Interviewer: What chemical problem does this site on the molybdenum cofactor biosynthesis protein MoaE, from a Thermoplasmatota archaeon, pose?

Designer: It mixes nonpolar side chains with charges of both signs, so a binder must cover greasy surface without stranding polar groups. All structures and outcomes here are computed predictions, not measurements.

Interviewer: The target reads: MDDESEERVIVTEDDFKIDDLKEKVISEKDGAVSVFNGLVRNKNKGQKIKKLELQRYEGMTEDELEKVRDEAVNNFKVNDVLLLHRYGELDIGDNIVGIVVTASHREPAFEACRYCIDRIKEKVPLWKKETPEGGEARWLGEEKEEG

The starting minibinder, our first baseline, reads: QLFFNNPKEQKKAFDIVYDKLKEYVEEQKRKGKKLTDKELAAAARRIAREEFEKTLSPEQLKDVYSPENQEKLHEFVMFIASRYLQQFEGDDIY

Here is the predicted structure of the unmutated complex.
């Protein structure tokens, strides 16, 4: 049994290709595939080039992403849903998120795909890591409680 | 089951503390005060403690504040504070 071929919710530092994700979920029953692919943009408040660093909250991020998939599968007439989100240090043009929805017909494919990205933004804990000027990356307000 | 071994309980607490933090910050804005990042983190930490004292068992509470969980507790609080600040960034990642 190939357990990787059954994986439908992926949280990873590793890059991916949308076509690989599509191949995992598309079947002969599908008449439509809807895809969202989020990418790192080169614009960030007037600066030329900026890396994006994303943090996940281990356990919680994965569980919440699984809930988004379950909602999409249960509330829309779709055949399959695969969600992949990256974390870590990302460069301009890198993939951030991949959503693949397969369905017999186009309308539920579009609707579920939109639902997934909106719910990910709303519920799934994935945050930018802040880096102070001239220093190491740190969490906001980092001080020892004991003083 | 202990708090830091239960992702679902962590998310529930996260959402509650986050909503209360938003409410607290809005109250401070009505009083004309803008919180610094350090004050925001301190508020998140205080609100988290209040929520834990209301909802966790004595065993869970002792564990959350134990020396071996200091880093996990810090991360929990900082993710809440960071989520609040990120909502005001004018350039979403997607």
């Amino acid at each position: 049994m190939d357990d990787e071929s059954e994986e439908r919710v992926i949280v990873t530092e590793d890059d991916f290709k949308i076509d690989d994700l599509k191949e995992k979920v598309i079947s002969e029953k599908d008449g439509a595939v809807s895809v969202f692919n989020g990418l790192v943009r080169n614009k960030n408040k007037g600066q030329k080039i900026k890396k994006l660093e994303l943090q996940r909250y281990e356990g919680m991020t994965e569980d919440e992403l699984e809930k988004v998939r379950d909602e999409a599968v249960n509330n829309f007439k779709v055949n399959d849903v695969l969600l992949l989100h990256r974390y870590g240090e990302l460069d301009i043009g890198d993939n951030i998120v991949g959503i693949v929805v397969t369905a017999s017909h186009r309308e539920p494919a579009f609707e579920a795909c939109r639902y997934c990205i909106d719910r990910i933004k709303e519920k799934v804990p994935l945050w930018k890591k802040e880096t102070p000027e001239g220093g190491e990356a740190r969490w906001l307000g980092e001080e020892k409680e004991e003083g | 089951q202990l708090f830091f071994n239960n992702p679902k309980e962590q998310k529930k607490a996260f959402d509650i503390v986050y909503d209360k933090l938003k409410e607290y910050v809005e109250e401070q804005k009505r009083k004309g005060k803008k919180l610094t990042d350090k004050e925001l983190a301190a508020a998140a930490r205080r609100i988290a403690r209040e929520e834990f004292e209301k909802t966790l068992s004595p065993e869970q509470l002792k564990d959350v504040y134990s020396p071996e969980n200091q880093e996990k507790l810090h991360e929990f609080v900082m993710f809440i504070a960071s989520r609040y600040l990120q909502q005001f960034e004018g350039d979403d990642i997607y």

The first trial is Tyr94Lys. The binder's Tyr94 hydrogen-bonds to the target's His85 and lies against Ile96, Val97, Ile117 and Lys121. Is binding impaired?

Designer: No, it's predicted to be preserved, and the baseline stands. Lys94 finds no lasting partner, but the binder repositions and its Met78 meets the target's Trp127, which may compensate.

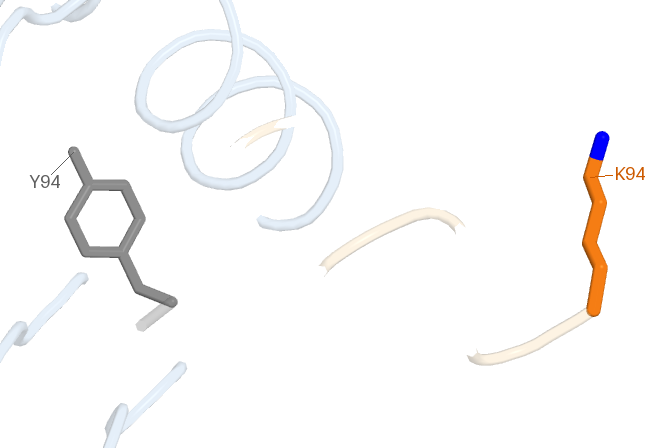
Tyr94Lys, with the old side chain gray and the new orange; target residues, blue elsewhere, are too distant to appear. Only one of the repeated predictions is pictured each time, with dashes for its possible hydrogen bonds; the text follows the consensus of the predictions, so the two can differ.

Interviewer: The binder's Gln10 and Phe76 touch the target's Tyr57, and Asp37 touches its Leu140. How does Gln10Asn + Asp37Gly + Phe76Ile change affinity?

Designer: Probably lowers it. No reliable binding arrangement emerges, so contacts can't tell us which change is responsible.

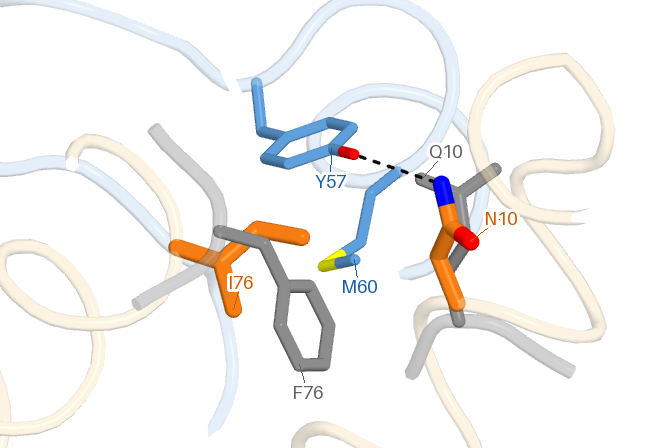
Gln10Asn and Phe76Ile with the target's Tyr57 and Met60.

Interviewer: The binder's Asp91 forms a salt bridge with the target's Arg41. Asp91Tyr: keep or toss?

Designer: Keep; predicted binding improves greatly, making this the baseline. Tyr91 hydrogen-bonds to the target's Lys45 and rests against both it and Leu140. A ring that covers nonpolar surface while offering a polar tip seems worth more than the exposed charge pair.

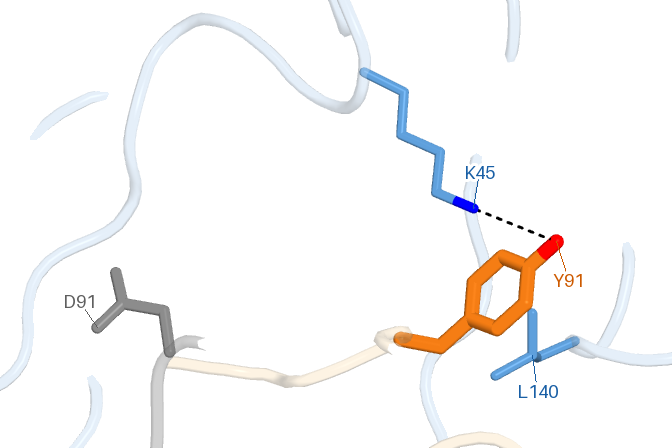
Asp91Tyr with the target's Lys45 and Leu140.

Interviewer: The binder's Glu75 has no consistent partner. Is Glu75Ala harmful or helpful to the complex?

Designer: Neither; it's predicted to be roughly neutral and isn't adopted. Ala75 only grazes the target's Trp127, so little seems gained or lost.

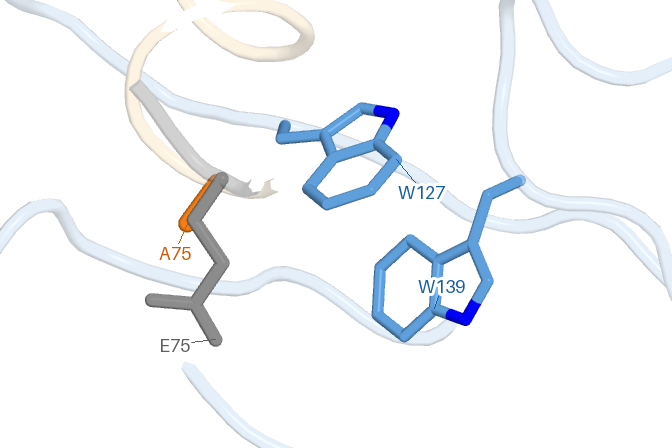
Glu75Ala with the target's Trp127 and Trp139.

Interviewer: In this baseline, the binder's Pro7 also lacks a steady contact. Would Pro7Arg be worth keeping?

Designer: Yes, modelled binding improves, and it joins the baseline. Arg7 lies over the target's Gly59 and forms a salt bridge with Asp63. Its length and charge probably recruit an acid that proline cannot use.

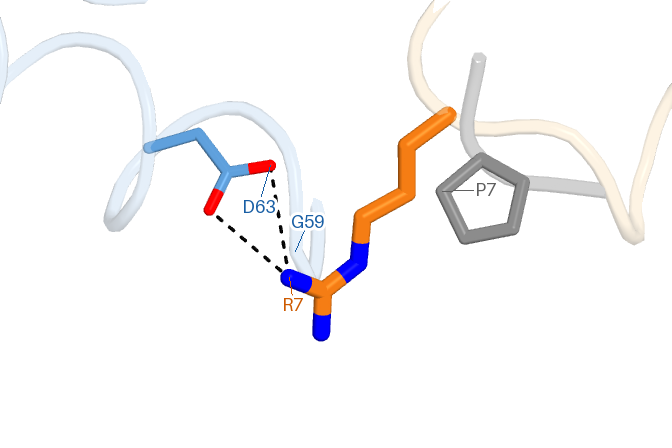
Pro7Arg with the target's Gly59 and Asp63.

Interviewer: The binder's Gln10 hydrogen-bonds to the target's Tyr57, Thr36 has no regular partner, and Gln87 brushes the target's Glu122. What's the outcome of Gln10Leu + Thr36Tyr + Gln87His?

Designer: A large predicted reduction. Leu10 touches the target's Tyr57 and Met60 but cannot make that hydrogen bond, while the new rings hardly engage. The missing bond may matter, though the changes can't be separated.

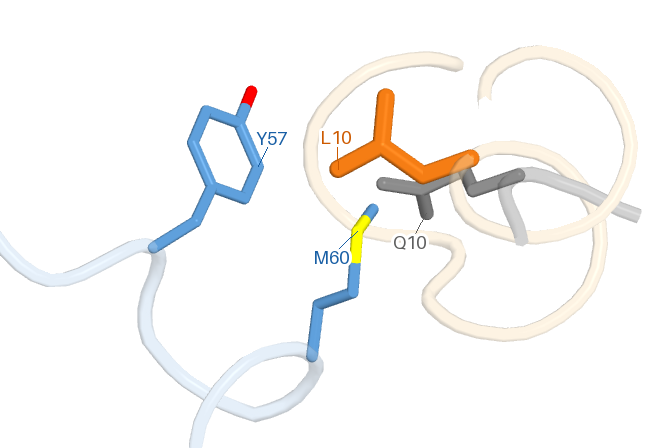
Gln10Leu with the target's Tyr57 and Met60.

Interviewer: The binder's Leu85 rests on the target's Leu140. Is binding impaired by Leu85His?

Designer: Yes, severely, in the prediction. The histidine still reaches Leu140, but the binder's Gln86 and Tyr91 lose touch with it. A polar ring may suit this greasy spot poorly and unsettle its neighbours.

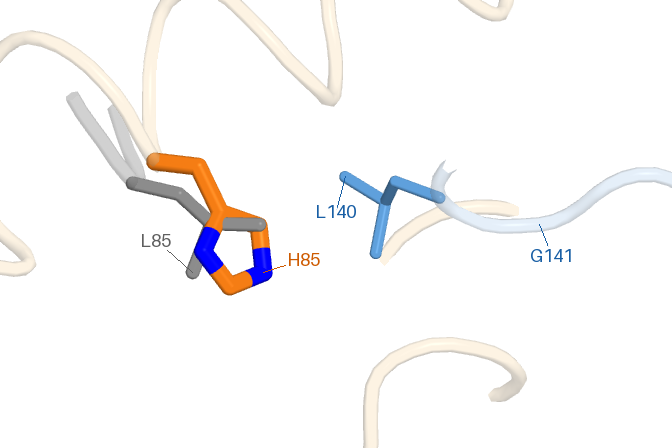
Leu85His with the target's Leu140 and Gly141.

Interviewer: The binder's Gln10 bonds to the target's Tyr57, Lys38 pairs with its Glu145, and Tyr94 nestles by its Ile96, Val97 and Ile117. How does Gln10Met + Lys38Tyr + Tyr94Glu change affinity?

Designer: Probably lowers it sharply. The binder shifts, Met10 touches only the target's Met60, Tyr38 gives up the salt bridge, and Glu94 finds no stable partner. Since lysine was tolerated at 94, losing that ring needn't be the cause.

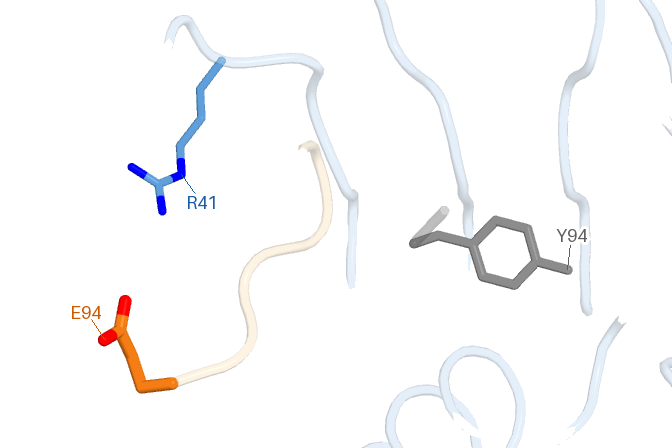
Tyr94Glu with the target's Arg41.

Interviewer: Next is Gln10Glu + Phe79His + Arg83Leu. The binder's Gln10 bonds to the target's Tyr57, Phe79 sits among its Gln55, Tyr57 and Trp127, and Arg83 bonds to its Glu122 backbone, near Lys123. Keep or toss?

Designer: Keep; computed binding improves, and all three enter the baseline. Glu10 retains the Tyr57 bond and adds contact with the target's Met60. His79 keeps a ring in place while hydrogen-bonding to Gln55. Leu83 leans on Lys123, removing a likely repulsion between positive charges. Any of these could contribute.

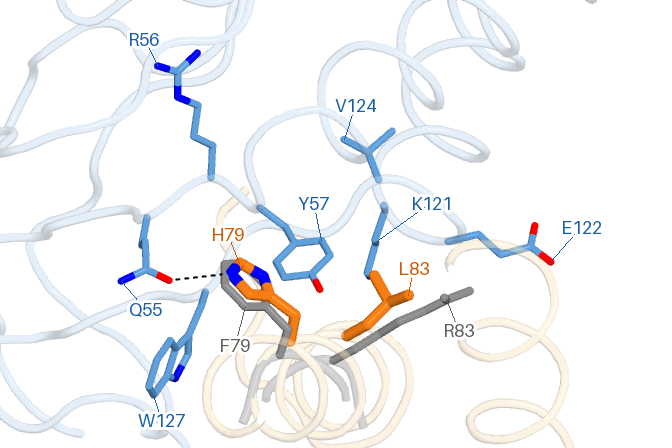
Phe79His and Arg83Leu with target residues including Gln55, Tyr57, Glu122 and Trp127.

Interviewer: The binder's Phe4 skims the target's Tyr57, Lys38 now pairs with its Glu143, and Glu89 makes a backbone hydrogen bond with its Lys45. Is Phe4Tyr + Lys38Arg + Glu89Lys harmful or helpful?

Designer: Very harmful, by prediction. Tyr4 and Lys89 make no lasting contacts, and Arg38 merely skirts the target's acidic tail. Keeping a positive charge doesn't guarantee a salt bridge, although no single change can be blamed.

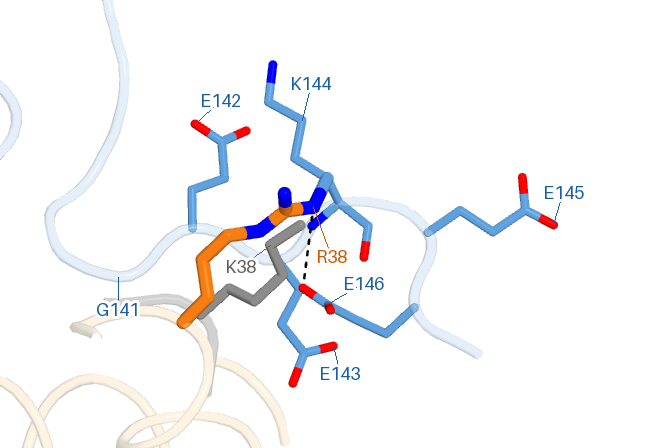
Lys38Arg with the target's Gly141 through Glu146.

Interviewer: The binder's Lys11 lies on the target's Met60 and pairs with Glu64. Would Lys11Tyr be worth keeping?

Designer: No, predicted binding declines steeply. Tyr11 hydrogen-bonds to the target's Asp63 and the Gly59 and Met60 backbone, but the Glu64 salt bridge goes, as does the one between the binder's Arg7 and Asp63. This acidic helix appears to prefer positive partners.

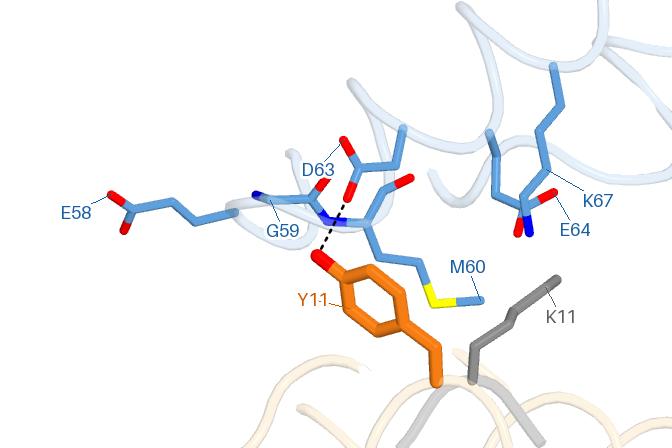
Lys11Tyr with target residues including Gly59, Met60, Asp63 and Glu64.

Interviewer: The binder's Phe14 touches the target's Met60, Glu75 now touches its Gln55 and Tyr57, and Leu85 its Leu140. What's the outcome of Phe14Tyr + Glu75Lys + Leu85Ala?

Designer: A large reduction in modelled binding. All three keep their partners, so their contacts don't explain it. Elsewhere, the binder's Lys38 and His79 lose their bonds to the target's Glu143 and Gln55, which might contribute.

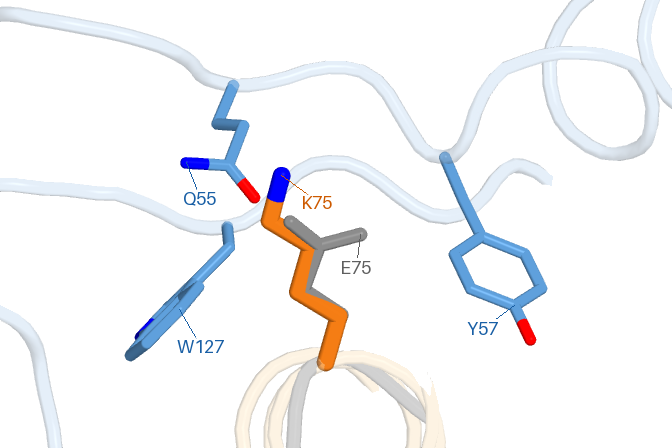
Glu75Lys with the target's Gln55, Tyr57 and Trp127.

Interviewer: The binder's Leu83 leans on the target's Lys123. Is binding impaired by Leu83Gln?

Designer: Yes, it's predicted to weaken. Gln83 bonds to the target's Glu122 backbone, as arginine did, but leaves Lys123. Glutamine is uncharged, so leucine seems to offer more than relief from repulsion, perhaps by covering lysine's hydrocarbon stem.

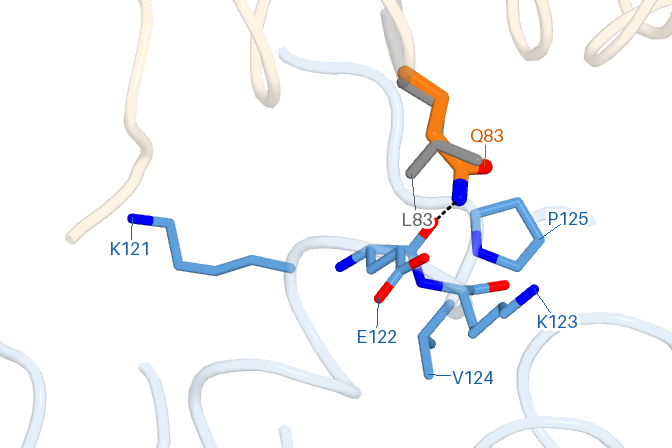
Leu83Gln with the target's Lys121 through Pro125.

Interviewer: The binder's Ala42 has no steady partner, and Ser82 touches the target's Trp127. How does Ala42Arg + Ser82Asn change affinity?

Designer: Probably raises it, and both join the baseline. Arg42 pairs with the target's Glu143, taking over from the binder's Lys38. Asn82 stays on Trp127 and hydrogen-bonds to the backbone of the target's Lys128 and Leu140. Both look useful, but neither is tested alone.

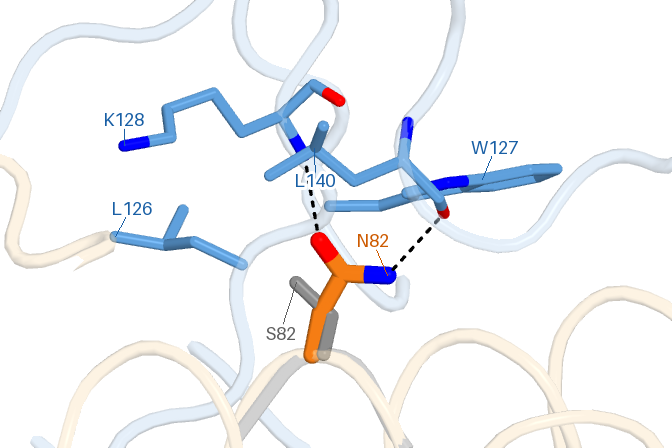
Ser82Asn with the target's Leu126, Trp127, Lys128 and Leu140.

Interviewer: The binder's Leu85 now only brushes the target's Leu140. Leu85Phe: keep or toss?

Designer: Either; predicted binding is essentially unaffected, so leucine stays. Phe85 covers the target's Leu140 and Gly141, but nearby contacts rearrange, perhaps cancelling any gain. Given histidine's earlier result, polarity may matter more here than ring shape.

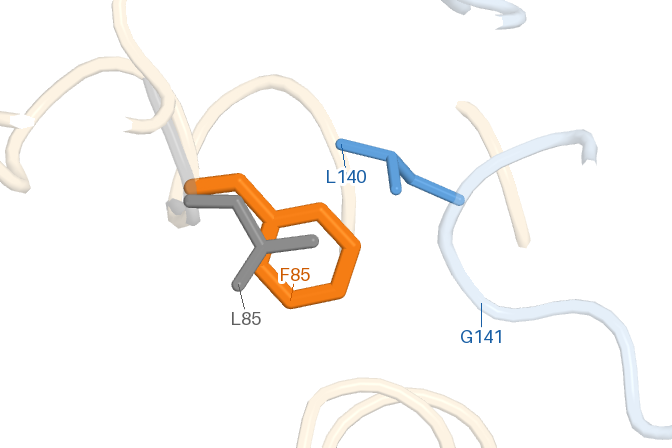
Leu85Phe with the target's Leu140 and Gly141.

Interviewer: The binder's Asn82 touches the target's Trp127 and bonds to the Lys128 and Leu140 backbone. Is Asn82Tyr harmful or helpful?

Designer: Strongly harmful, in the model. Tyr82 touches all three but makes neither hydrogen bond, and the binder's Asp37 loses the target's Arg138 and Gly141. Serine also lacked those bonds, so bulk may be part of the problem.

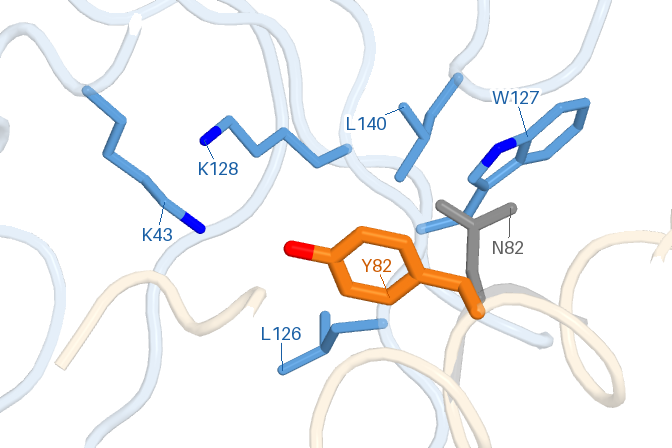
Asn82Tyr with target residues including Trp127, Lys128 and Leu140.

Interviewer: Which design comes out best overall?

Designer: The one carrying Pro7Arg + Gln10Glu + Ala42Arg + Phe79His + Ser82Asn + Arg83Leu + Asp91Tyr. It is predicted to bind far better than the start, with a confidently modelled interface.

Its sequence is: QLFFNNRKEEKKAFDIVYDKLKEYVEEQKRKGKKLTDKELARAARRIAREEFEKTLSPEQLKDVYSPENQEKLHEFVMHIANLYLQQFEGYDIY

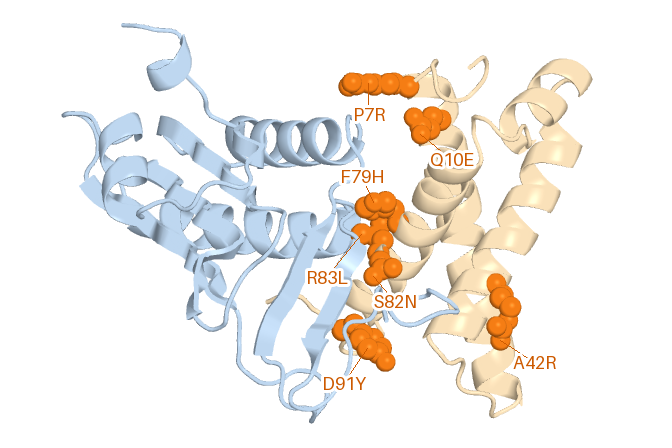
The final complex, with the target pale blue, the binder pale orange and the changed side chains as orange spheres.

Interviewer: What does this target want from a binder?

Designer: The predictions favor positive side chains at binder positions 7 and 11, facing the target's Asp63 and Glu64, and a tyrosine at 91, against its Lys45 and Leu140. They favor nonpolar residues at 83, beside the target's Lys123, and at 85, near its Leu140.

Less certainly, because these changes come in groups, they favor a hydrogen-bonding residue at 10 for the target's Tyr57, histidine at 79 between its Gln55 and Trp127, a compact amide at 82 for its backbone, and arginine at 42 for its Glu143.

They argue against tyrosine at binder positions 11 and 82, glutamine at 83 and histidine at 85. New contacts can cost more than they bring when they displace existing salt bridges or hydrogen bonds.